Target, holo-[acyl-carrier-protein] synthase from the Terrabacteria group: MIIGMGVDIIENARIKAAIKSSFSGRFIKKLFTEREVHLSNNKVSFFSGNFAAKEAFAKSLGTGFRGFMPYEVEVLRDNIGKPYIKLYGRALEKLYGLNDCFKQIGMKKCINQGICFNNIQVSITNTKDYACAFVIIEI

Starting design, an 80-residue minibinder: SERMEELIEEAFDRLEELMDDDDEEEAIREAREDIKEFIEEVKEEAEDEGLSEEEYERYKRELKEALRIFILFIELMRNR

Modelled complex:
Amino acid sequence: MIIGMGVDIIENARIKAAIKSSFSGRFIKKLFTEREVHLSNNKVSFFSGNFAAKEAFAKSLGTGFRGFMPYEVEVLRDNIGKPYIKLYGRALEKLYGLNDCFKQIGMKKCINQGICFNNIQVSITNTKDYACAFVIIEI
Amino acid sequence: SERMEELIEEAFDRLEELMDDDDEEEAIREAREDIKEFIEEVKEEAEDEGLSEEEYERYKRELKEALRIFILFIELMRNR
Repeated sequence: MIIGMGVDIIENARIKAAIKSSFSGRFIKKLFTEREVHLSNNKVSFFSGNFAAKEAFAKSLGTGFRGFMPYEVEVLRDNIGKPYIKLYGRALEKLYGLNDCFKQIGMKKCINQGICFNNIQVSITNTKDYACAFVIIEI
Repeated sequence: SERMEELIEEAFDRLEELMDDDDEEEAIREAREDIKEFIEEVKEEAEDEGLSEEEYERYKRELKEALRIFILFIELMRNR
């Protein structure tokens, strides 16, 4: 059963304008984890795709980024390049508030490193000028 | 100078703190006011140190650019 869905599209130019300044370094860590920065290989399109996925997740909760920061939604790639989400901190708390089943799943995983949920699916697409992402939360 | 670098660092520290604020419009308003105050402090320090007008203008541009980048990051997080 789908209990949440979100979509986001973002212009690569907006991401480029934000991250390609010598003054951006102090602010990038509010949006992206060190792993995300490393995986990006400095590609604007990777940052755009990941940011779109974070926004899509926030929308799927029905709240947007209220009470958690974008870095708490870590967007990674598995060994075949498929995107997946790890949640930290207050982003986890918001998911738990959406449905108690996620709290039970999270408690069973009891690992102090971000939590990945099979019930959260993400898809990312890029064009030359845009990134678009979809997130579905199901139970 | 060390004092001037401290003022610039304090301005960046303040902007980082404001990025954690859930009220994005208030954060931008506060950032504009705080950077204006930092520019005045830089002006006073530049006068005390006897810095050239060119050196003062460089620090002023740094503070204004930091504010511009801060706003871009806040606007990225704003509504969708």

The site on the target was a mostly helical hydrophobic patch comprising A18, F23, F27 and L31, bordered by the basic residues R14, R26 and K30. From its first helix, the binder laid F12, L15 and M19 against the patch, while its E9, D13, E16 and D20 formed salt bridges along the border. Its third helix added hydrophobic contacts through I69, F70, L72, F73, L76 and M77. All structures and effects on binding were computed, and none has been tested experimentally.

Every change was made in the binder. Each variant was compared with the baseline, the best design up to that point, and its changes were discarded unless it became the new baseline.

Variant 1, F73L with L76Y, was predicted to impair binding severely. Binder F73 had rested among target A18, S24, F27, I28 and L31, and binder L76 against target R14, I15 and F51. The variant could not be placed reliably on the target. Shrinking one side chain may have left a gap, or enlarging the other may have caused crowding.

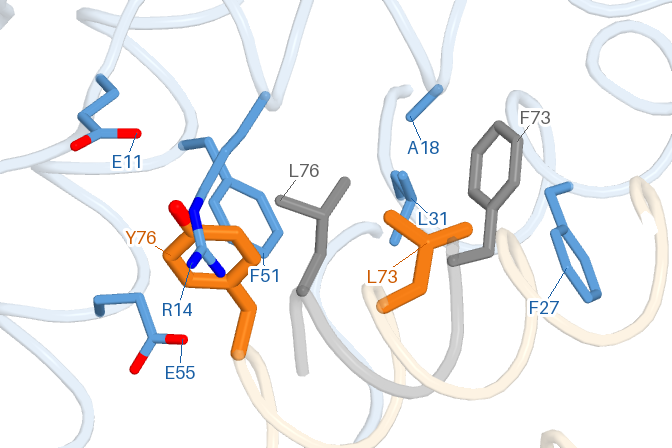
Binder changes F73L and L76Y near target R14, F27, L31 and F51, with old side chains in gray, new ones in orange and target residues in blue. Here and below, any dashes link polar atoms that lie close in one sampled model; the discussion ignores those that don't recur across predictions.

In variant 2, L15A with E62Y, the modelled interface deteriorated sharply. Alanine hardly reached target F27, which the leucine had covered, and binder E16 stopped packing against target R26. The tyrosine lay on target F23, as the glutamate had. Lost hydrophobic contact was a plausible cause, although neither change was tested alone.

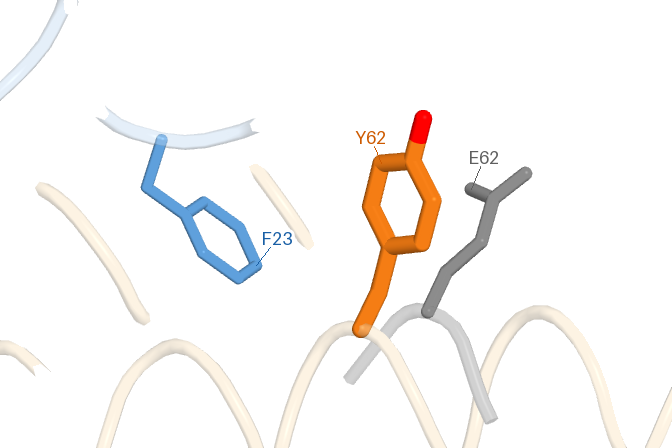
Binder change E62Y beside target F23.

Variant 3 combined E62Y, I69L and F70Y and was predicted to be strongly deleterious. All three positions kept their partners among target S21, F23 and F27, and the only loss was between binder F73 and target S24. The contacts did not explain so large an effect.

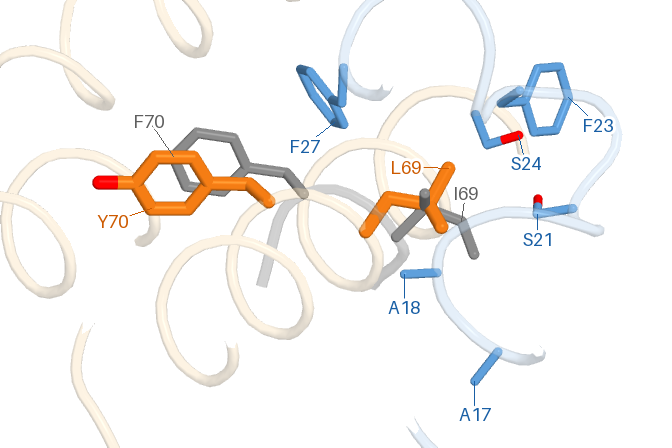
Binder changes I69L and F70Y near target S21, F23 and F27.

Variant 4 carried D20T and L72M, which together were predicted to impair binding greatly. Threonine exchanged a salt bridge to target K30 for contact with target M69, while methionine stayed on target A17 and A18. Elsewhere, despite some gains, binder I69 lost target S21 and binder F73 lost target S24 and I28. Either the missing charge pair or the looser packing could have been responsible.

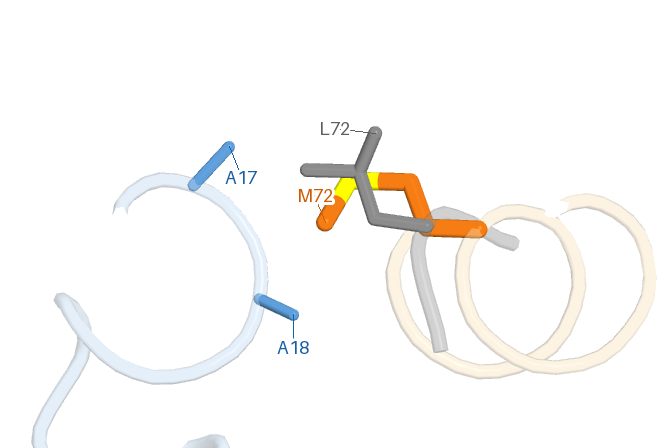
Binder change L72M next to target A17 and A18.

With E16M and E65F in variant 5, the modelled interface deteriorated markedly. Binder E16 had formed salt bridges with target R26 and K29, and binder E65 had leaned on target F23. No dependable arrangement of the complex emerged, perhaps because an acid facing the basic border had been removed.

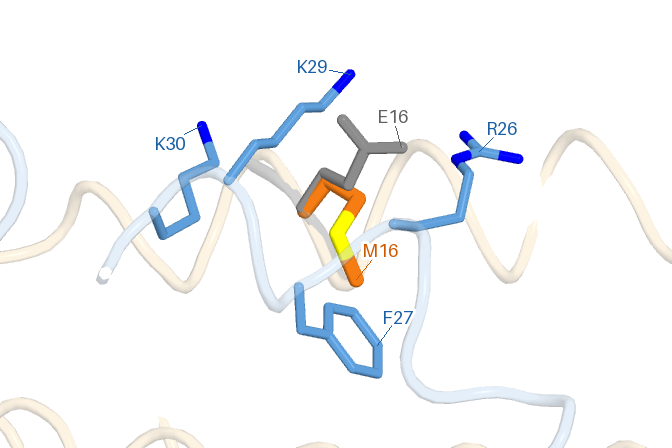
Binder change E16M near target R26, F27, K29 and K30, with the variant superimposed on the earlier design's pose.

Variant 6, comprising L15A, E16K and L67I, was predicted to be highly deleterious. Its position on the target was uncertain. Lysine would have brought positive charge close to target R26 and K29, and alanine would have offered less surface to target F27. Binder L67 had made no consistent contact, so any effect there was probably indirect.

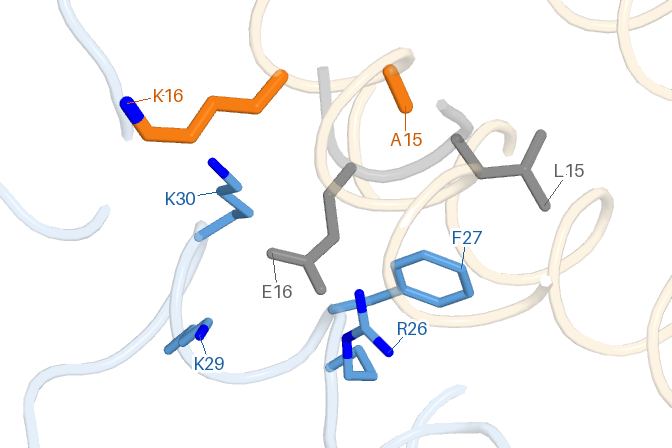
Binder changes E16K and L15A near target R26, F27 and K29, with the variant overlaid on the earlier design's pose.

Variant 7 paired E9D with L15W and was predicted to be neutral. The shorter acid still formed a salt bridge with target R26, and tryptophan took over the leucine's contact with target F27. Preserving charge at one position and hydrophobic surface at the other apparently sufficed, but brought no advantage. The starting design remained the baseline.

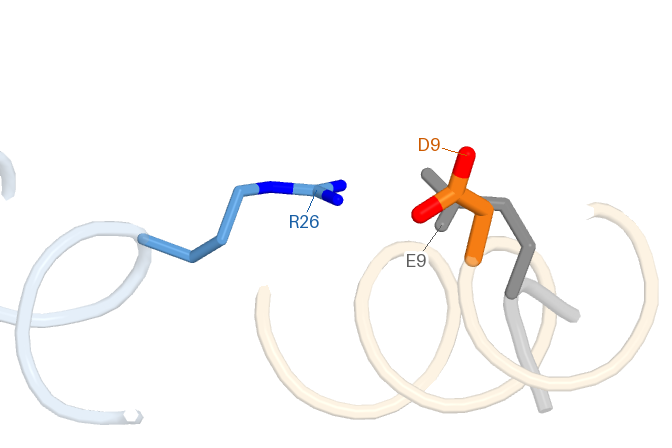
Binder change E9D beside target R26.

Variant 8 introduced E16D, I69V and F73Y and was predicted to improve binding. The binder shifted on the target. Aspartate bridged target R26 and K30 instead of R26 and K29, and valine exchanged target S21 for A18 while keeping F23 and F27. Tyrosine retained target F27 and L31, gave up A18, S24 and I28, and reached K30, a polar border that might suit its hydroxyl. Binder L15 moved from target F27 to F23, and the backbone of binder F12 gained a hydrogen bond to target R26. The contributions could not be separated, and all three changes entered the baseline.

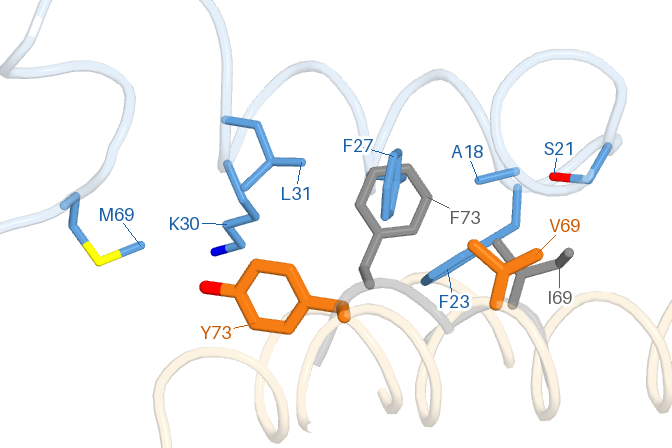
Binder changes F73Y and I69V among target A18, F23, F27, K30 and L31.

In variant 9, L15F and F70L were predicted to impair binding substantially. Binder L15 had packed against target F23, which binder F70 had only grazed, and neither replacement held a lasting contact. Binder E62 also lost its hydrogen bond and packing with target S22. Both replacements were hydrophobic, suggesting that shape mattered as well.

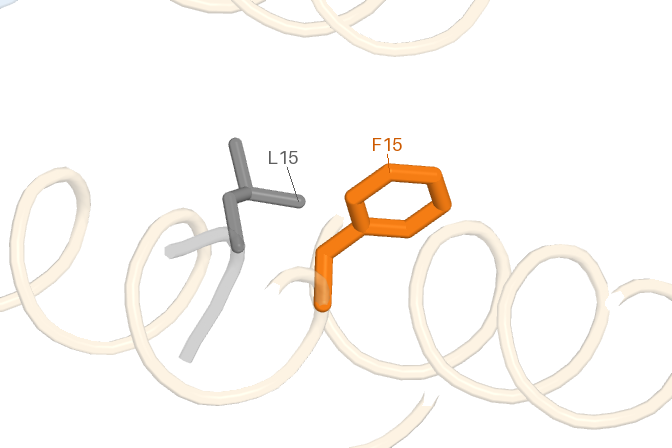
Binder change L15F, with the old binder superimposed on the new pose and no target residue near enough to be drawn.

In variant 10, E62R with R80S, the modelled interface improved. Binder R80 had lain against target R66, bringing like charges together, whereas serine made a backbone hydrogen bond to target E55. Binder R62 only brushed target S22, but binder E65 took over the hydrogen bonding to that residue. Relief of repulsion was a reasonable, though unproven, explanation. Both changes were carried into the baseline.

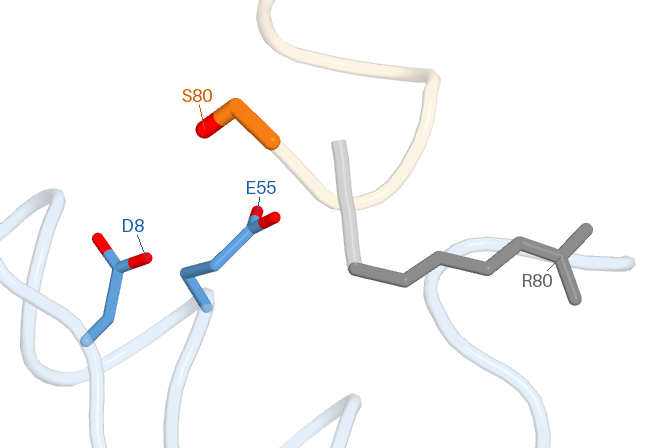
Binder change R80S near target D8 and E55, with the old binder overlaid on the new pose.

Variant 11, F12Q with M19D, was predicted to be strongly deleterious. Binder F12 and M19 had both covered target F23. Glutamine instead lay against target R26, and aspartate paired with target K30, which lost its salt bridge to binder D20. Binder L15 also left target F23. The new charge pair seemingly could not compensate for uncovering that ring.

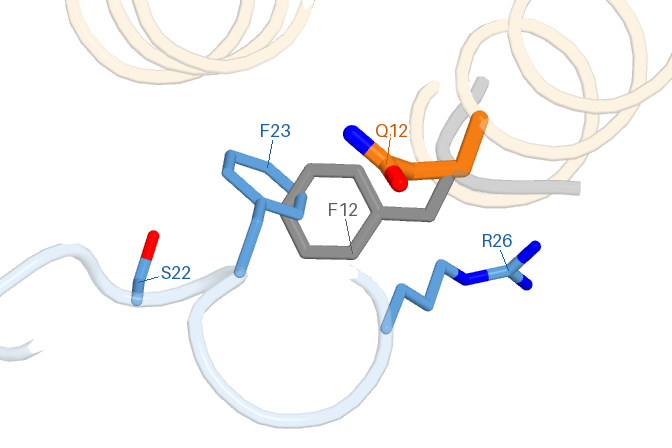
Binder change F12Q near target S22, F23 and R26.

Variant 12 contained A66G and N79S, and the modelled interface was about as good as before. Glycine kept little of the alanine's contact with target F23, while serine, like asparagine, only skirted target E55. Binder F12 and D16 gained packing against target R26, perhaps offsetting the loss of the D16 salt bridge to it and of binder L72's contact with target F27. The baseline was unchanged.

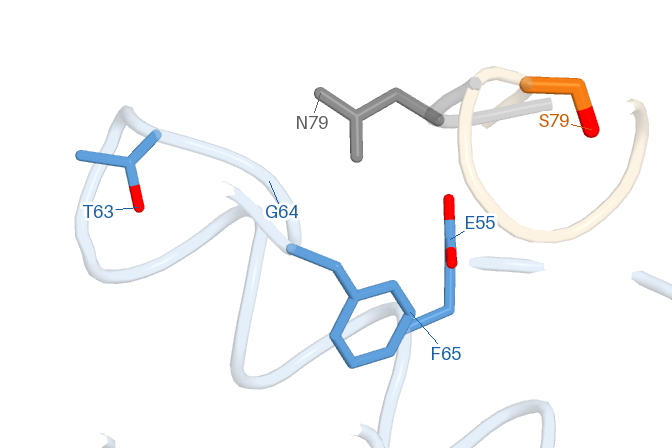
Binder change N79S near target E55, T63, G64 and F65.

The changes in variant 13, F12L, L15Y and E65D, were predicted to impair binding severely. Leucine and tyrosine both touched target F23, but binder position 12 lost its contact with target S22 and its backbone hydrogen bond to target R26. Aspartate, one carbon shorter than glutamate, no longer reached target S21 or S22. The lost hydrogen bonds probably contributed.

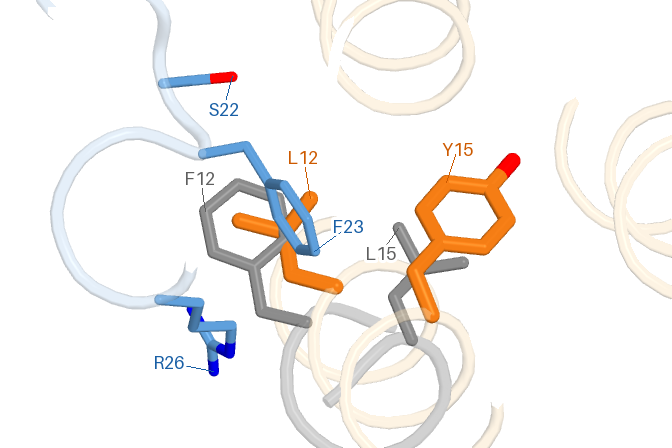
Binder changes F12L and L15Y beside target S22, F23 and R26.

With L15H and M77F, variant 14 gave a modelled interface that deteriorated greatly. Binder L15 had contacted target F23, and binder M77 had fitted against target F65 and P70. No reliable placement was found for the variant. Histidine may have been too polar for the first site, or phenylalanine too rigid for the second.

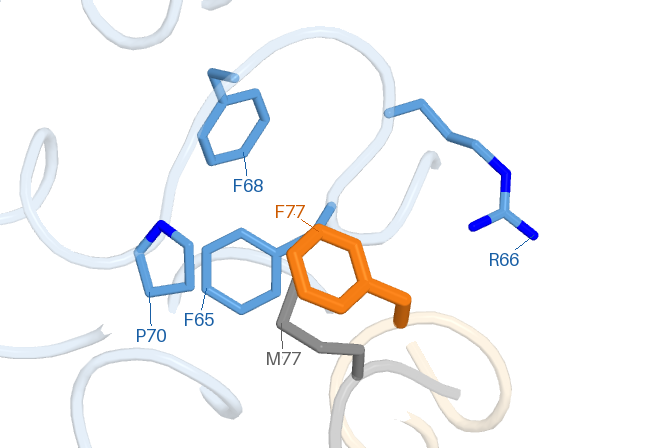
Binder change M77F near target F65, R66, F68 and P70.

Variant 15 combined L15D with D16E and was predicted to be highly deleterious. The binder had no well-defined position, so new contacts could not be assigned. Glutamate preserved the charge that had paired with target R26 and K30, and had been accommodated in the starting design. The likelier problem was therefore an acid where leucine had covered target F23.

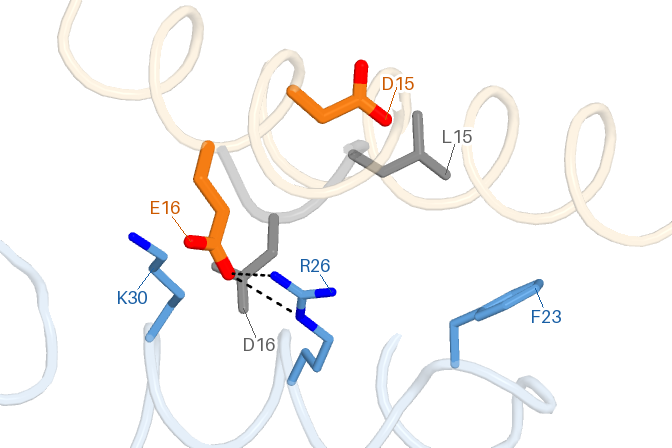
Binder changes D16E and L15D near target F23, R26 and K30.

Variant 16, with F12D, R62N and N79V, was predicted to impair binding markedly. Aspartate left target S22 and F23 for a salt bridge with target R26. Asparagine and valine, replacing residues with marginal contacts, engaged target R26 and R14, respectively. The binder shifted and gained contacts around target R66 to M69, but its E9 and D13 lost target R26 and its L15 lost target F23. The new interactions apparently did not replace the old.

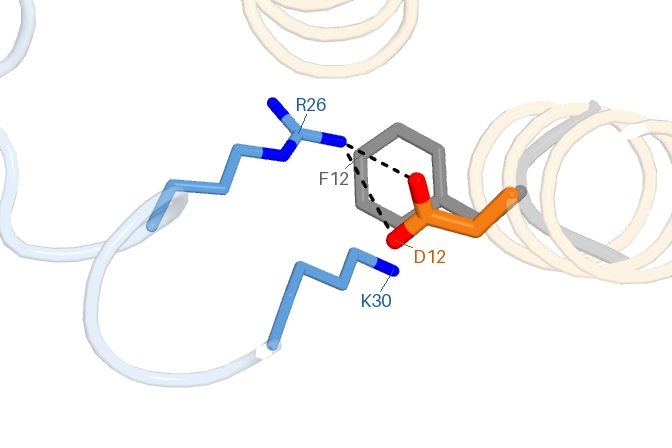
Binder change F12D near target R26 and K30, with the old binder superimposed on the new pose.

Variant 17 brought together D22E, A66G and L72Y and was predicted to be beneficial. Tyrosine kept the leucine's contacts with target R14 and F27 and extended to target I15 and A18. Binder position 22 remained without a regular partner. Glycine again withdrew from target F23, with the same rearrangement around target R26 as in the neutral variant 12. Broader packing by the aromatic ring was thus the most plausible source of the gain, although it was not isolated. All three changes joined the baseline.

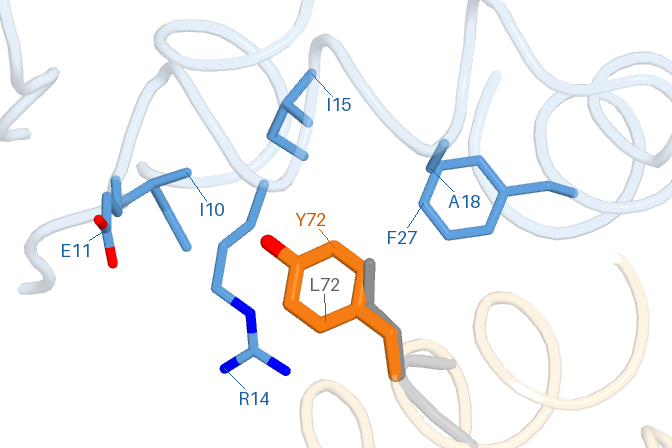
Binder change L72Y among target R14, I15, A18 and F27.

In variant 18, D13E with E75I, the modelled interface deteriorated. Binder D13 and E75 had formed salt bridges with target R26 and R14, respectively. The longer acid scarcely met target R26, and isoleucine found no stable partner. Binder D16 regained its bridge to target R26, seemingly without making up for these losses.

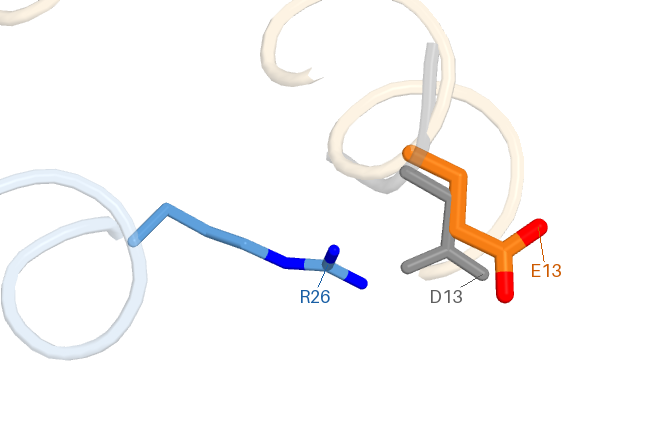
Binder change D13E beside target R26.

Variant 19, comprising F12S, E75W and M77F, was predicted to be strongly deleterious. It removed the ring lying on target F23, the acid paired with target R14 and the flexible side chain against target F65 and P70. The complex could not be modelled with confidence, and any of the three changes might have contributed.

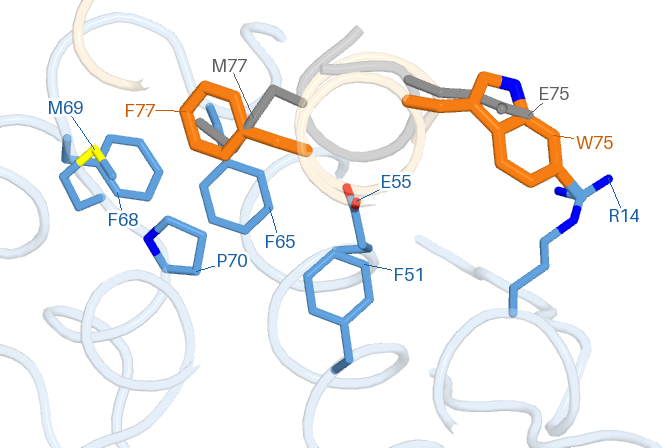
Binder changes M77F and E75W near target R14, F51, F65 and P70.

The best design overall was variant 17, which carried E16D, D22E, E62R, A66G, I69V, L72Y, F73Y and R80S. Its interface was modelled with confidence, and these changes together were predicted to improve binding greatly over the starting design.

Final design: SERMEELIEEAFDRLDELMDDEDEEEAIREAREDIKEFIEEVKEEAEDEGLSEEEYERYKRRLKEGLRVFIYYIELMRNS

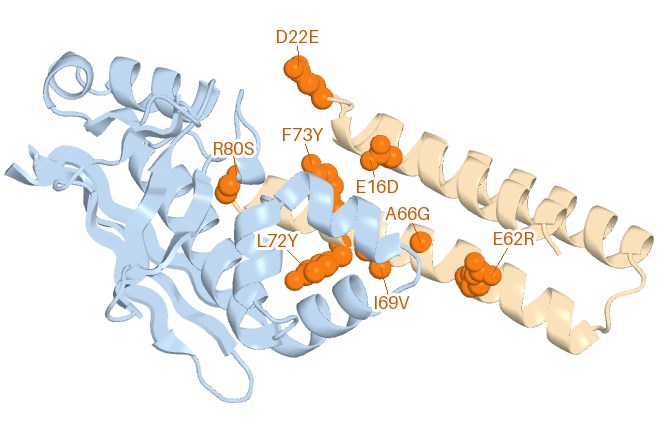
The whole final complex, with the target in pale blue, the binder in pale orange and side chains that differ from the start as orange spheres.

Overall, the predictions favored a binder that covered target F23 and F27 with hydrophobic side chains and met the basic border with acids, although every preference was inferred from combined changes. On the first helix, binder F12, L15 and M19 covered target F23. On the third, a compact V69, aromatic Y72 and Y73, and aliphatic L76 surrounded target F27, while the binder's flexible M77 fitted against target F65 and P70. Acids at binder positions 9 and 13 paired with target R26, those at 16 and 20 with target K30, and that at 75 with target R14. Binder E65 had the reach to hydrogen-bond with target S22, and the small, neutral binder S80 settled against target E55, G64 and F65.

The predictions disfavored variants that replaced binder F12 or F70, put small or polar residues at binder position 15, placed phenylalanine at 77, shortened or removed the acid at 65, or removed the acids at 16, 20 or 75. They also suggested keeping positive charge away from target R26 and R66.